Nanobody design against a Lacibacter DUF5666 domain-containing protein

The starting design is a 121-residue nanobody (VHH) that sits against strands and neighbouring loops of a DUF5666 domain-containing protein from Lacibacter, mainly through CDR2 and CDR3. Every structure and outcome here is an in silico prediction, with binding judged from a model's scoring of the interface and never measured.

Target sequence: MKPLFIPLLISFLFLGLTSRSQSVTEKDFRLMIDGKIYSDTVNLITVSDLLKMKTVTVNFTWINVKSLVIYYQPAFCEASIQRCTTNILCNDAKDLTKKMKPGDIVGISADEAVNRQGVKVYIKEVFFRIK

Starting nanobody: QVQLVESGGGSVQAGGSLRLSCAASGYTESQFLMAWFRQAPGKGDERVAVILTRIGFTNYADSVKGRFTISQDNAKNTVYLQMNSLKPEDTALYYCASAPNIRSFLDGPNWGQGTQVTVSS

Predicted complex (target, then binder):
Amino acid sequence: MKPLFIPLLISFLFLGLTSRSQSVTEKDFRLMIDGKIYSDTVNLITVSDLLKMKTVTVNFTWINVKSLVIYYQPAFCEASIQRCTTNILCNDAKDLTKKMKPGDIVGISADEAVNRQGVKVYIKEVFFRIK
Amino acid sequence: QVQLVESGGGSVQAGGSLRLSCAASGYTESQFLMAWFRQAPGKGDERVAVILTRIGFTNYADSVKGRFTISQDNAKNTVYLQMNSLKPEDTALYYCASAPNIRSFLDGPNWGQGTQVTVSS
Repeated sequence: MKPLFIPLLISFLFLGLTSRSQSVTEKDFRLMIDGKIYSDTVNLITVSDLLKMKTVTVNFTWINVKSLVIYYQPAFCEASIQRCTTNILCNDAKDLTKKMKPGDIVGISADEAVNRQGVKVYIKEVFFRIK
Repeated sequence: QVQLVESGGGSVQAGGSLRLSCAASGYTESQFLMAWFRQAPGKGDERVAVILTRIGFTNYADSVKGRFTISQDNAKNTVYLQMNSLKPEDTALYYCASAPNIRSFLDGPNWGQGTQVTVSS
């Protein structure tokens, strides 16, 4: 009699139901740039500091960022994009960043990111306004 | 699935004003990027104005800067284009586009069908 109920009590202590049933949805995913989470509104930054950025990851380690897309919206010109083929901000992106002026917008996002099962997921972009 | 419906087009004399609306419905995700485009007879599409709604950034084509204003109503799923000091050159089919994020915009935004604006001399 007792062994049957002891496993159930142990299962109660493993209330993984609370973490699994509620835990993580796409709204919980945040980009990290060099380990830092930025505001989901707009972040003021200099071109110099933006150029120092290297690695884009997610606040949940099982989400794999496979590629990046960077959005460049100058205040007075048409927007453009640059893709990077890894989670590392590439030289072509840095070349466009160097051209940005105060008031311009730079957006960094995952072009492709996947969960453990290889299913594509969305992560909210990080936006910077050049100061 | 987001559906976009434009309204507020019509005929007006030069110097007049119109306010266009783009109502978004059926969306399950916030529309982060919304834009107004226009197509004049015999011309390609022109991006007139854009709003990045999460961050409040707006941008305008040189041809409309200072005369047109894009805005969003916090209480409605609607983006507006206030068009002042209208010129005959502003005559076009005006239509809106939206996307929940940059990647979706690049893959293809949601398009409205458009509203005609005619400005007579």

Numbering runs sequentially along each chain and follows no antibody scheme.

In CDR2, Arg54 forms a salt bridge with target Glu125, Ile55 rests on a largely nonpolar patch, and Phe57 and Asn59 lie against target Gln73. CDR1 places Phe32 on target Phe127. From CDR3, Asn101 meets target Tyr122, Ile102 lies on target Tyr71, Glu125 and Phe127, Arg103 pairs with target Asp111, and Leu106 touches target Ile81. Each candidate is made from and compared with the parent, the best design up to that point.

1. Arg54 to Gly and Ile55 to Pro, both in CDR2, score far below the parent. In the parent, Arg54 adds to its salt bridge with hydrogen bonds to the backbone of target Asp40 and Glu125, while Ile55 covers target Thr41, Val42, Ile105 and Phe127. The candidate cannot be placed reliably on the target. Lost charge, lost nonpolar surface and an altered loop shape are all possible causes.

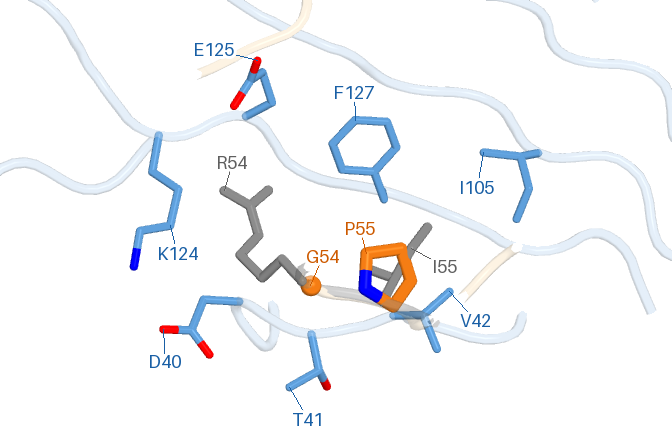
Arg54 to Gly and Ile55 to Pro, overlaid on the parent's pose near target Asp40, Ile105, Glu125 and Phe127, with old side chains gray, new ones orange and target residues blue. The close-ups each come from a single predicted structure, whose polar contacts are dashed; some don't hold up in repeat predictions, and the text doesn't count them.

2. Asn101 to Ser, in CDR3, scores below the parent. The shorter polar side chain still touches target Tyr122. Elsewhere, binder Arg103 comes near the like charge of target Arg83, and binder Asn59 stops packing against target Gln73. These indirect changes may matter, but the contact at position 101 does not explain the drop.

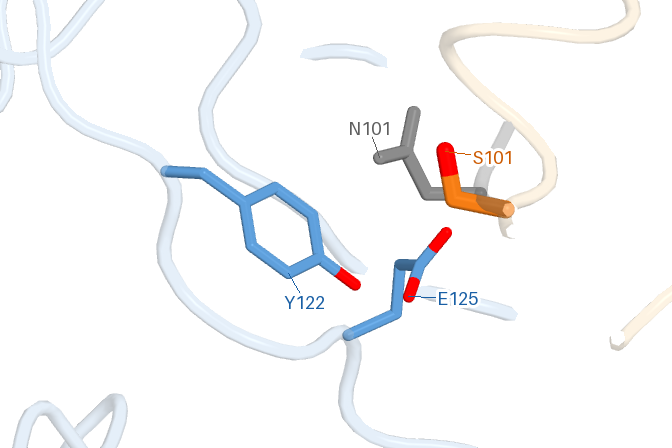
Asn101 to Ser, with target Tyr122 and Glu125.

3. Ile55 to Lys in CDR2, with Asn101 to Ile and Ile102 to Phe in CDR3, puts the candidate far below the parent. No dependable binding pose emerges. Lysine brings a charge to a mostly nonpolar patch, and phenylalanine may be too bulky where Ile102 fits against target Tyr71 and Phe127. Any of the three mutations could be responsible.

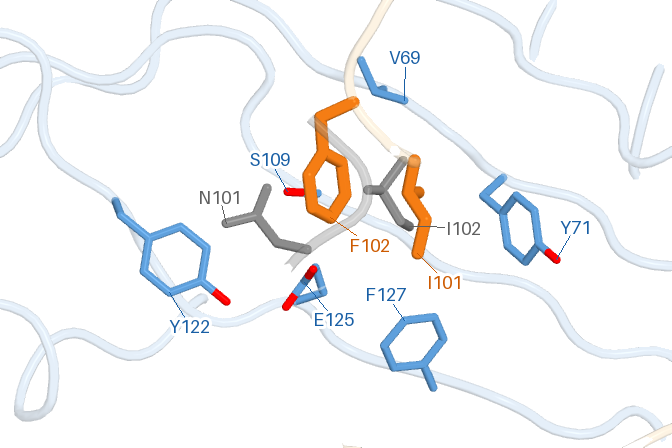
Ile102 to Phe and Asn101 to Ile, with target Tyr71, Tyr122, Glu125 and Phe127.

4. With Gln31 to Ile in CDR1 and Phe105 to Leu in CDR3, the candidate scores above the parent. Position 31 has no consistent target contact before or after. Phe105 has none either, but Leu105 settles against target Tyr71 and Ile81, suggesting that a smaller, flexible hydrophobic side chain fits these strands better. Binder Ile102 also reaches target Gly107 and Ser109, and Leu106 moves from target Ile81 to Arg83, while CDR2 gives up its contacts with target Asp40 and Thr41. The contacts point to Leu105, although it is not tested alone. Both mutations carry forward.

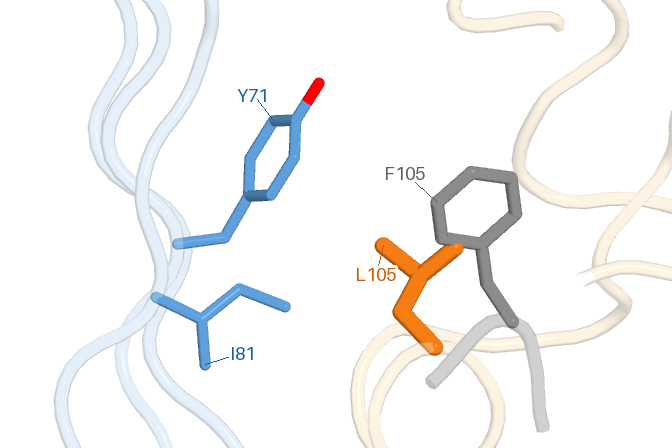
Phe105 to Leu, with target Tyr71 and Ile81.

5. Ser30 to Asn, in CDR1, also scores above the parent. Serine makes no lasting contact, whereas the longer asparagine reaches Tyr122 in a target loop. Binder Phe32 gains target Glu125, Leu52 gains target Phe127, and Arg54 recovers its hydrogen bond to the target Asp40 backbone. In exchange, binder Ile102 loses its backbone hydrogen bond to target Glu125 and its packing on Phe127. A closer fit of CDR1 and CDR2 appears to outweigh those losses, and Asn30 is kept.

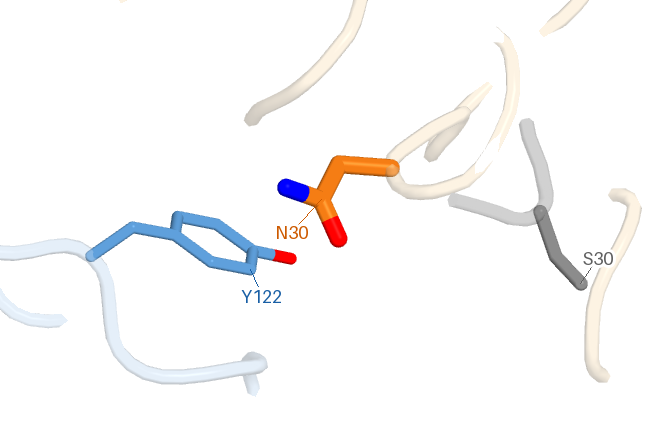
Ser30 to Asn beside target Tyr122, with the earlier binder overlaid on the new pose.

6. Arg54 to Leu on its own lands far below the parent. Leucine can form neither the salt bridge to target Glu125 nor the hydrogen bonds to the loop backbones, and it does not hold on to the target at all. The nanobody shifts: binder Asn30, Phe32 and Leu52 lose the contacts gained in candidate 5, while Ile102 recovers its earlier ones. This single mutation suggests that arginine's long reach and charged tip anchor the pose.

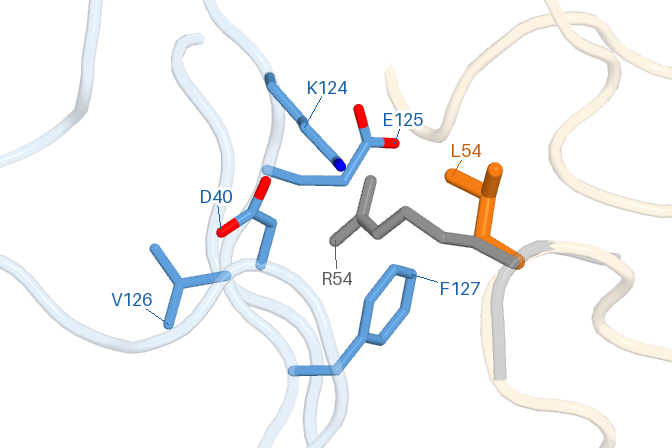
Arg54 to Leu, with target Asp40, Lys124, Glu125 and Phe127.

7. Asn30 to Met together with Arg54 to Tyr scores far below the parent. Met30 loses touch with target Tyr122. Tyr54 lies against target Lys124 but reproduces none of arginine's polar bonds, despite its hydroxyl group. Binder Phe32, Leu52 and Ile55 each lose a contact too. Given candidate 6, the missing arginine could be explanation enough, so the cost of methionine is uncertain.

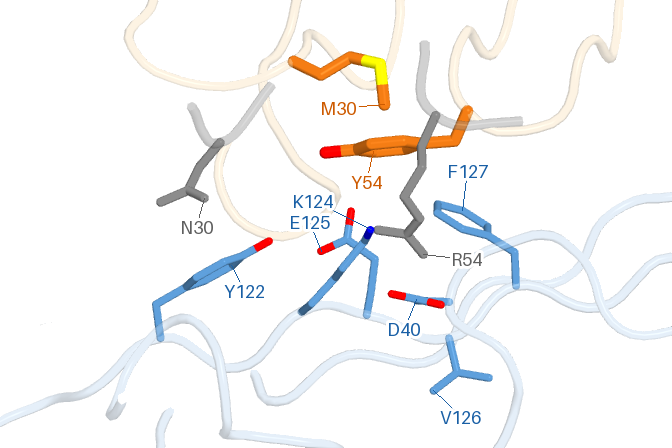
Arg54 to Tyr and Asn30 to Met, with target Asp40, Tyr122, Lys124 and Glu125.

8. Combining Leu33 to Met in CDR1 with Arg54 to Gly and Ile55 to Ala gives a score far below the parent's. Met33 loses leucine's contact with target Tyr71, and Gly54 only grazes target Thr41. Ala55 keeps target Phe127 but no longer reaches Thr41, Val42 or Ile105. The pose shifts, with contact changes much like those of candidate 6, which again implicates the loss of arginine without clearing the other two mutations.

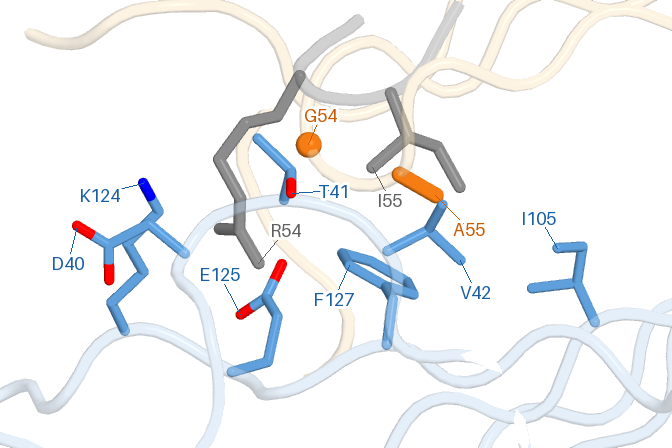
Arg54 to Gly and Ile55 to Ala, with target Thr41, Val42, Ile105, Glu125 and Phe127.

9. Phe32 to Ile, in CDR1, scores below the parent. The phenylalanine ring spans target Tyr71, Glu125 and Phe127, and isoleucine retains only Glu125. Binder Ile102 also loses target Ser109, though framework Arg47 gains a hydrogen bond to target Gln73. Hydrophobicity alone seems insufficient here, probably because it takes a broad ring to reach both target aromatics.

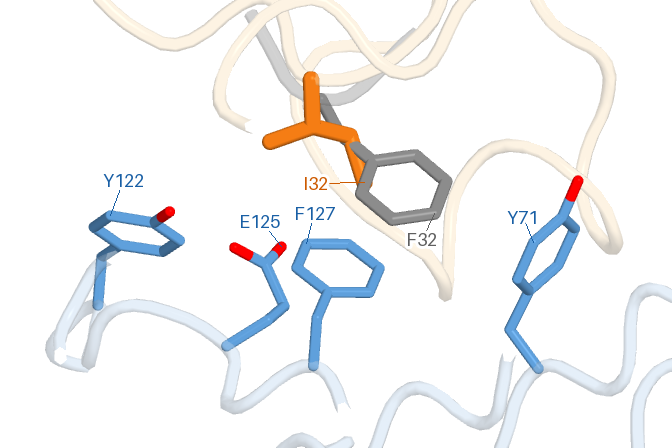
Phe32 to Ile, with target Tyr71, Glu125 and Phe127.

10. Asn101 to Ser, now on a parent carrying Asn30, Ile31 and Leu105, scores about level with it. Asparagine only brushes target Tyr122 in this parent, and serine packs against it, to no clear benefit. The contrast with candidate 2 shows that a mutation's effect can depend on its background. The parent is unchanged.

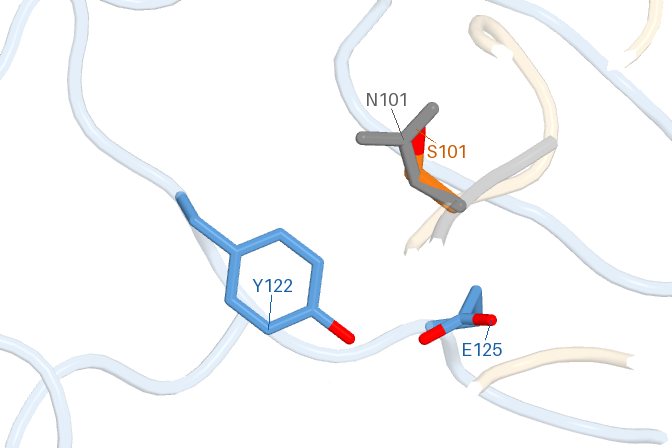
Asn101 to Ser, shown next to target Tyr122 and Glu125.

11. Phe32 to Asn with Ile102 to Leu falls far below the parent. The model finds no convincing pose. In the parent both residues bear on target Tyr71, and Ile102 also covers target Val69, Ile81, Gly107 and Ser109. Replacing the ring with a small polar group while reshaping its partner plausibly disrupts this central packing, though the two effects cannot be separated.

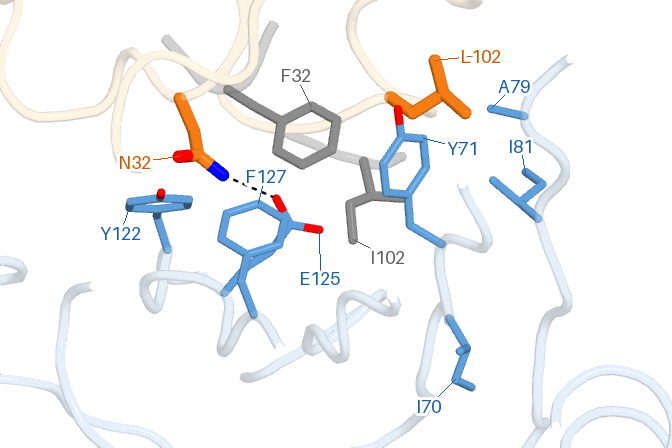
Phe32 to Asn and Ile102 to Leu, with target Tyr71, Ile81, Glu125 and Phe127.

12. Thr53 to Pro and Asn59 to Ile in CDR2, plus Asn101 to Ser, score above the parent. Position 53 stays off the target, although proline may stiffen the loop. Ile59 keeps the contact with target Gln73 and trades a hydrogen bond to the target Ala75 backbone for packing on that residue. Ser101 again sits against target Tyr122. Since serine alone changes little on this parent, the gain probably involves one or both CDR2 mutations. All three carry forward.

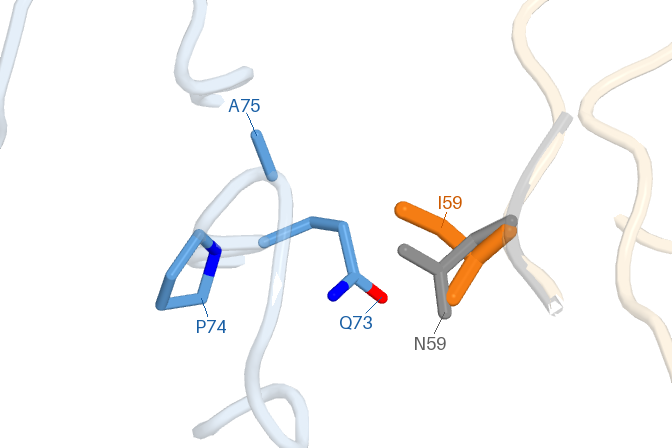
Asn59 to Ile beside target Gln73, Pro74 and Ala75, with the earlier binder overlaid on the new pose.

13. Ile102 to Leu and Leu105 to Val, both in CDR3, leave the candidate below the parent. Leu102 keeps most of isoleucine's contacts, exchanging target Gly107 for Ile70 and adding a backbone hydrogen bond to target Glu125. The shorter Val105 holds target Ile81 but loses Tyr71. That loss is a plausible cause, though leucine's different branching at 102 may contribute.

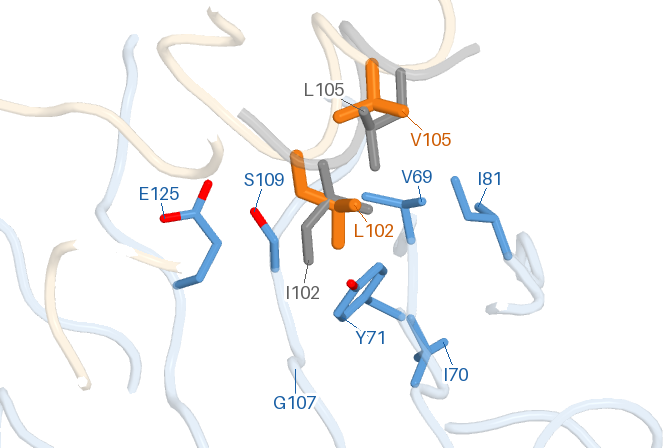
Ile102 to Leu and Leu105 to Val, with target Ile70, Tyr71, Ile81, Gly107 and Glu125.

14. Glu29 to Tyr in CDR1, with Phe57 to Ser and Ile59 to Ser in CDR2, scores about the same as the parent. Tyr29 touches target Lys27, as glutamate does. Ser57 gives up packing on target Gln73 and Ile105 for marginal contact with Ile105 and Arg129, and Ser59 only skims target Gln73. Binder Ile102 gains target Ile81, while Arg103 stops packing on target Asp111. Either the packing at 57 and 59 matters little or other changes offset its loss. These mutations are not kept.

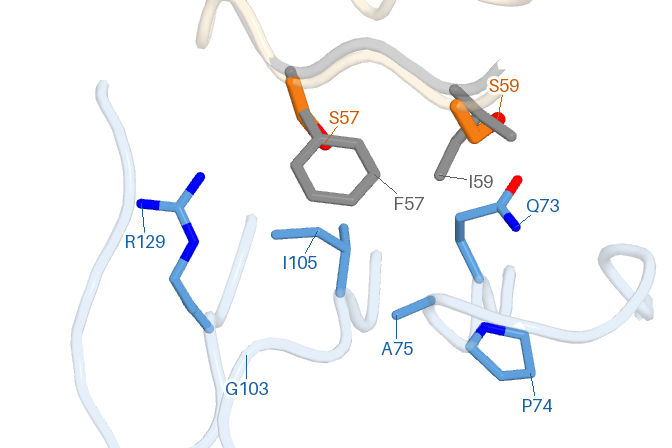
Phe57 to Ser and Ile59 to Ser, with target Gln73, Ala75, Ile105 and Arg129.

15. Glu29 to Ile paired with Arg54 to Phe scores far below the parent. Glu29 lies against target Lys27 in the parent, but the candidate has no trustworthy pose in which to examine contacts. Phenylalanine cannot supply arginine's bonds to target Asp40 and Glu125, which is the likelier cause in view of the other replacements at 54.

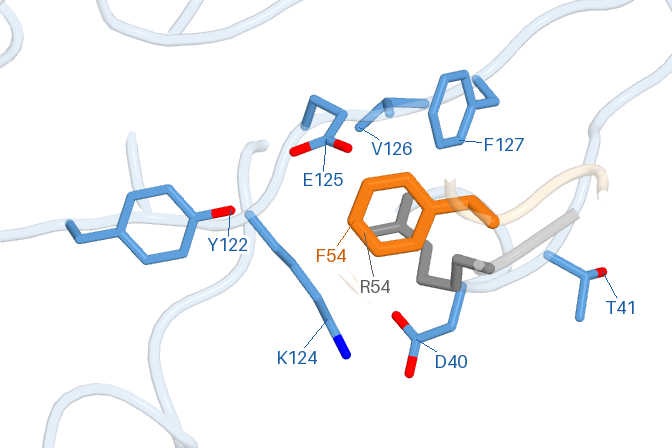
Arg54 to Phe, overlaid on the parent's pose near target Asp40, Lys124, Glu125 and Phe127.

Candidate 12 is the best design overall. It scores far above the start and has a confidently predicted interface, carrying Ser30 to Asn, Gln31 to Ile, Thr53 to Pro, Asn59 to Ile, Asn101 to Ser and Phe105 to Leu.

Final nanobody: QVQLVESGGGSVQAGGSLRLSCAASGYTENIFLMAWFRQAPGKGDERVAVILPRIGFTIYADSVKGRFTISQDNAKNTVYLQMNSLKPEDTALYYCASAPSIRSLLDGPNWGQGTQVTVSS

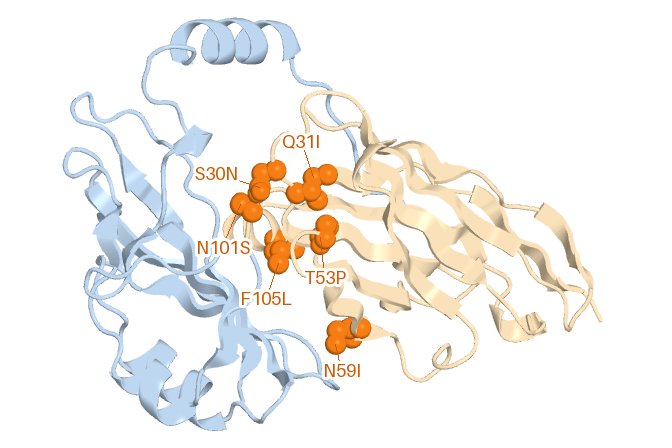
The final complex, with the target pale blue, the binder pale orange and side chains that differ from the start as orange spheres.

Against this target, the predictions favor a charged anchor beside a well-fitted hydrophobic core. The anchor is binder Arg54, which pairs with target Glu125 and bonds to the backbone at Asp40 and Glu125. The core covers target Tyr71, Ile81 and Phe127, and is best served by an aromatic ring at binder position 32, isoleucine at 102 and leucine at 105. Binder Ile55 suits the patch around target Val42 and Ile105, though it is never changed alone. At the edge, asparagine is favored over serine at binder position 30, where it reaches target Tyr122. Binder positions 29, 57 and 59 appear more tolerant, and the effect of serine at 101 depends on the background.

The predictions argue most strongly against an uncharged residue at binder position 54, since every candidate with one scores far below its parent. They also disfavor smaller side chains at 32 and, less certainly, shortening Leu105 or reshaping Ile102.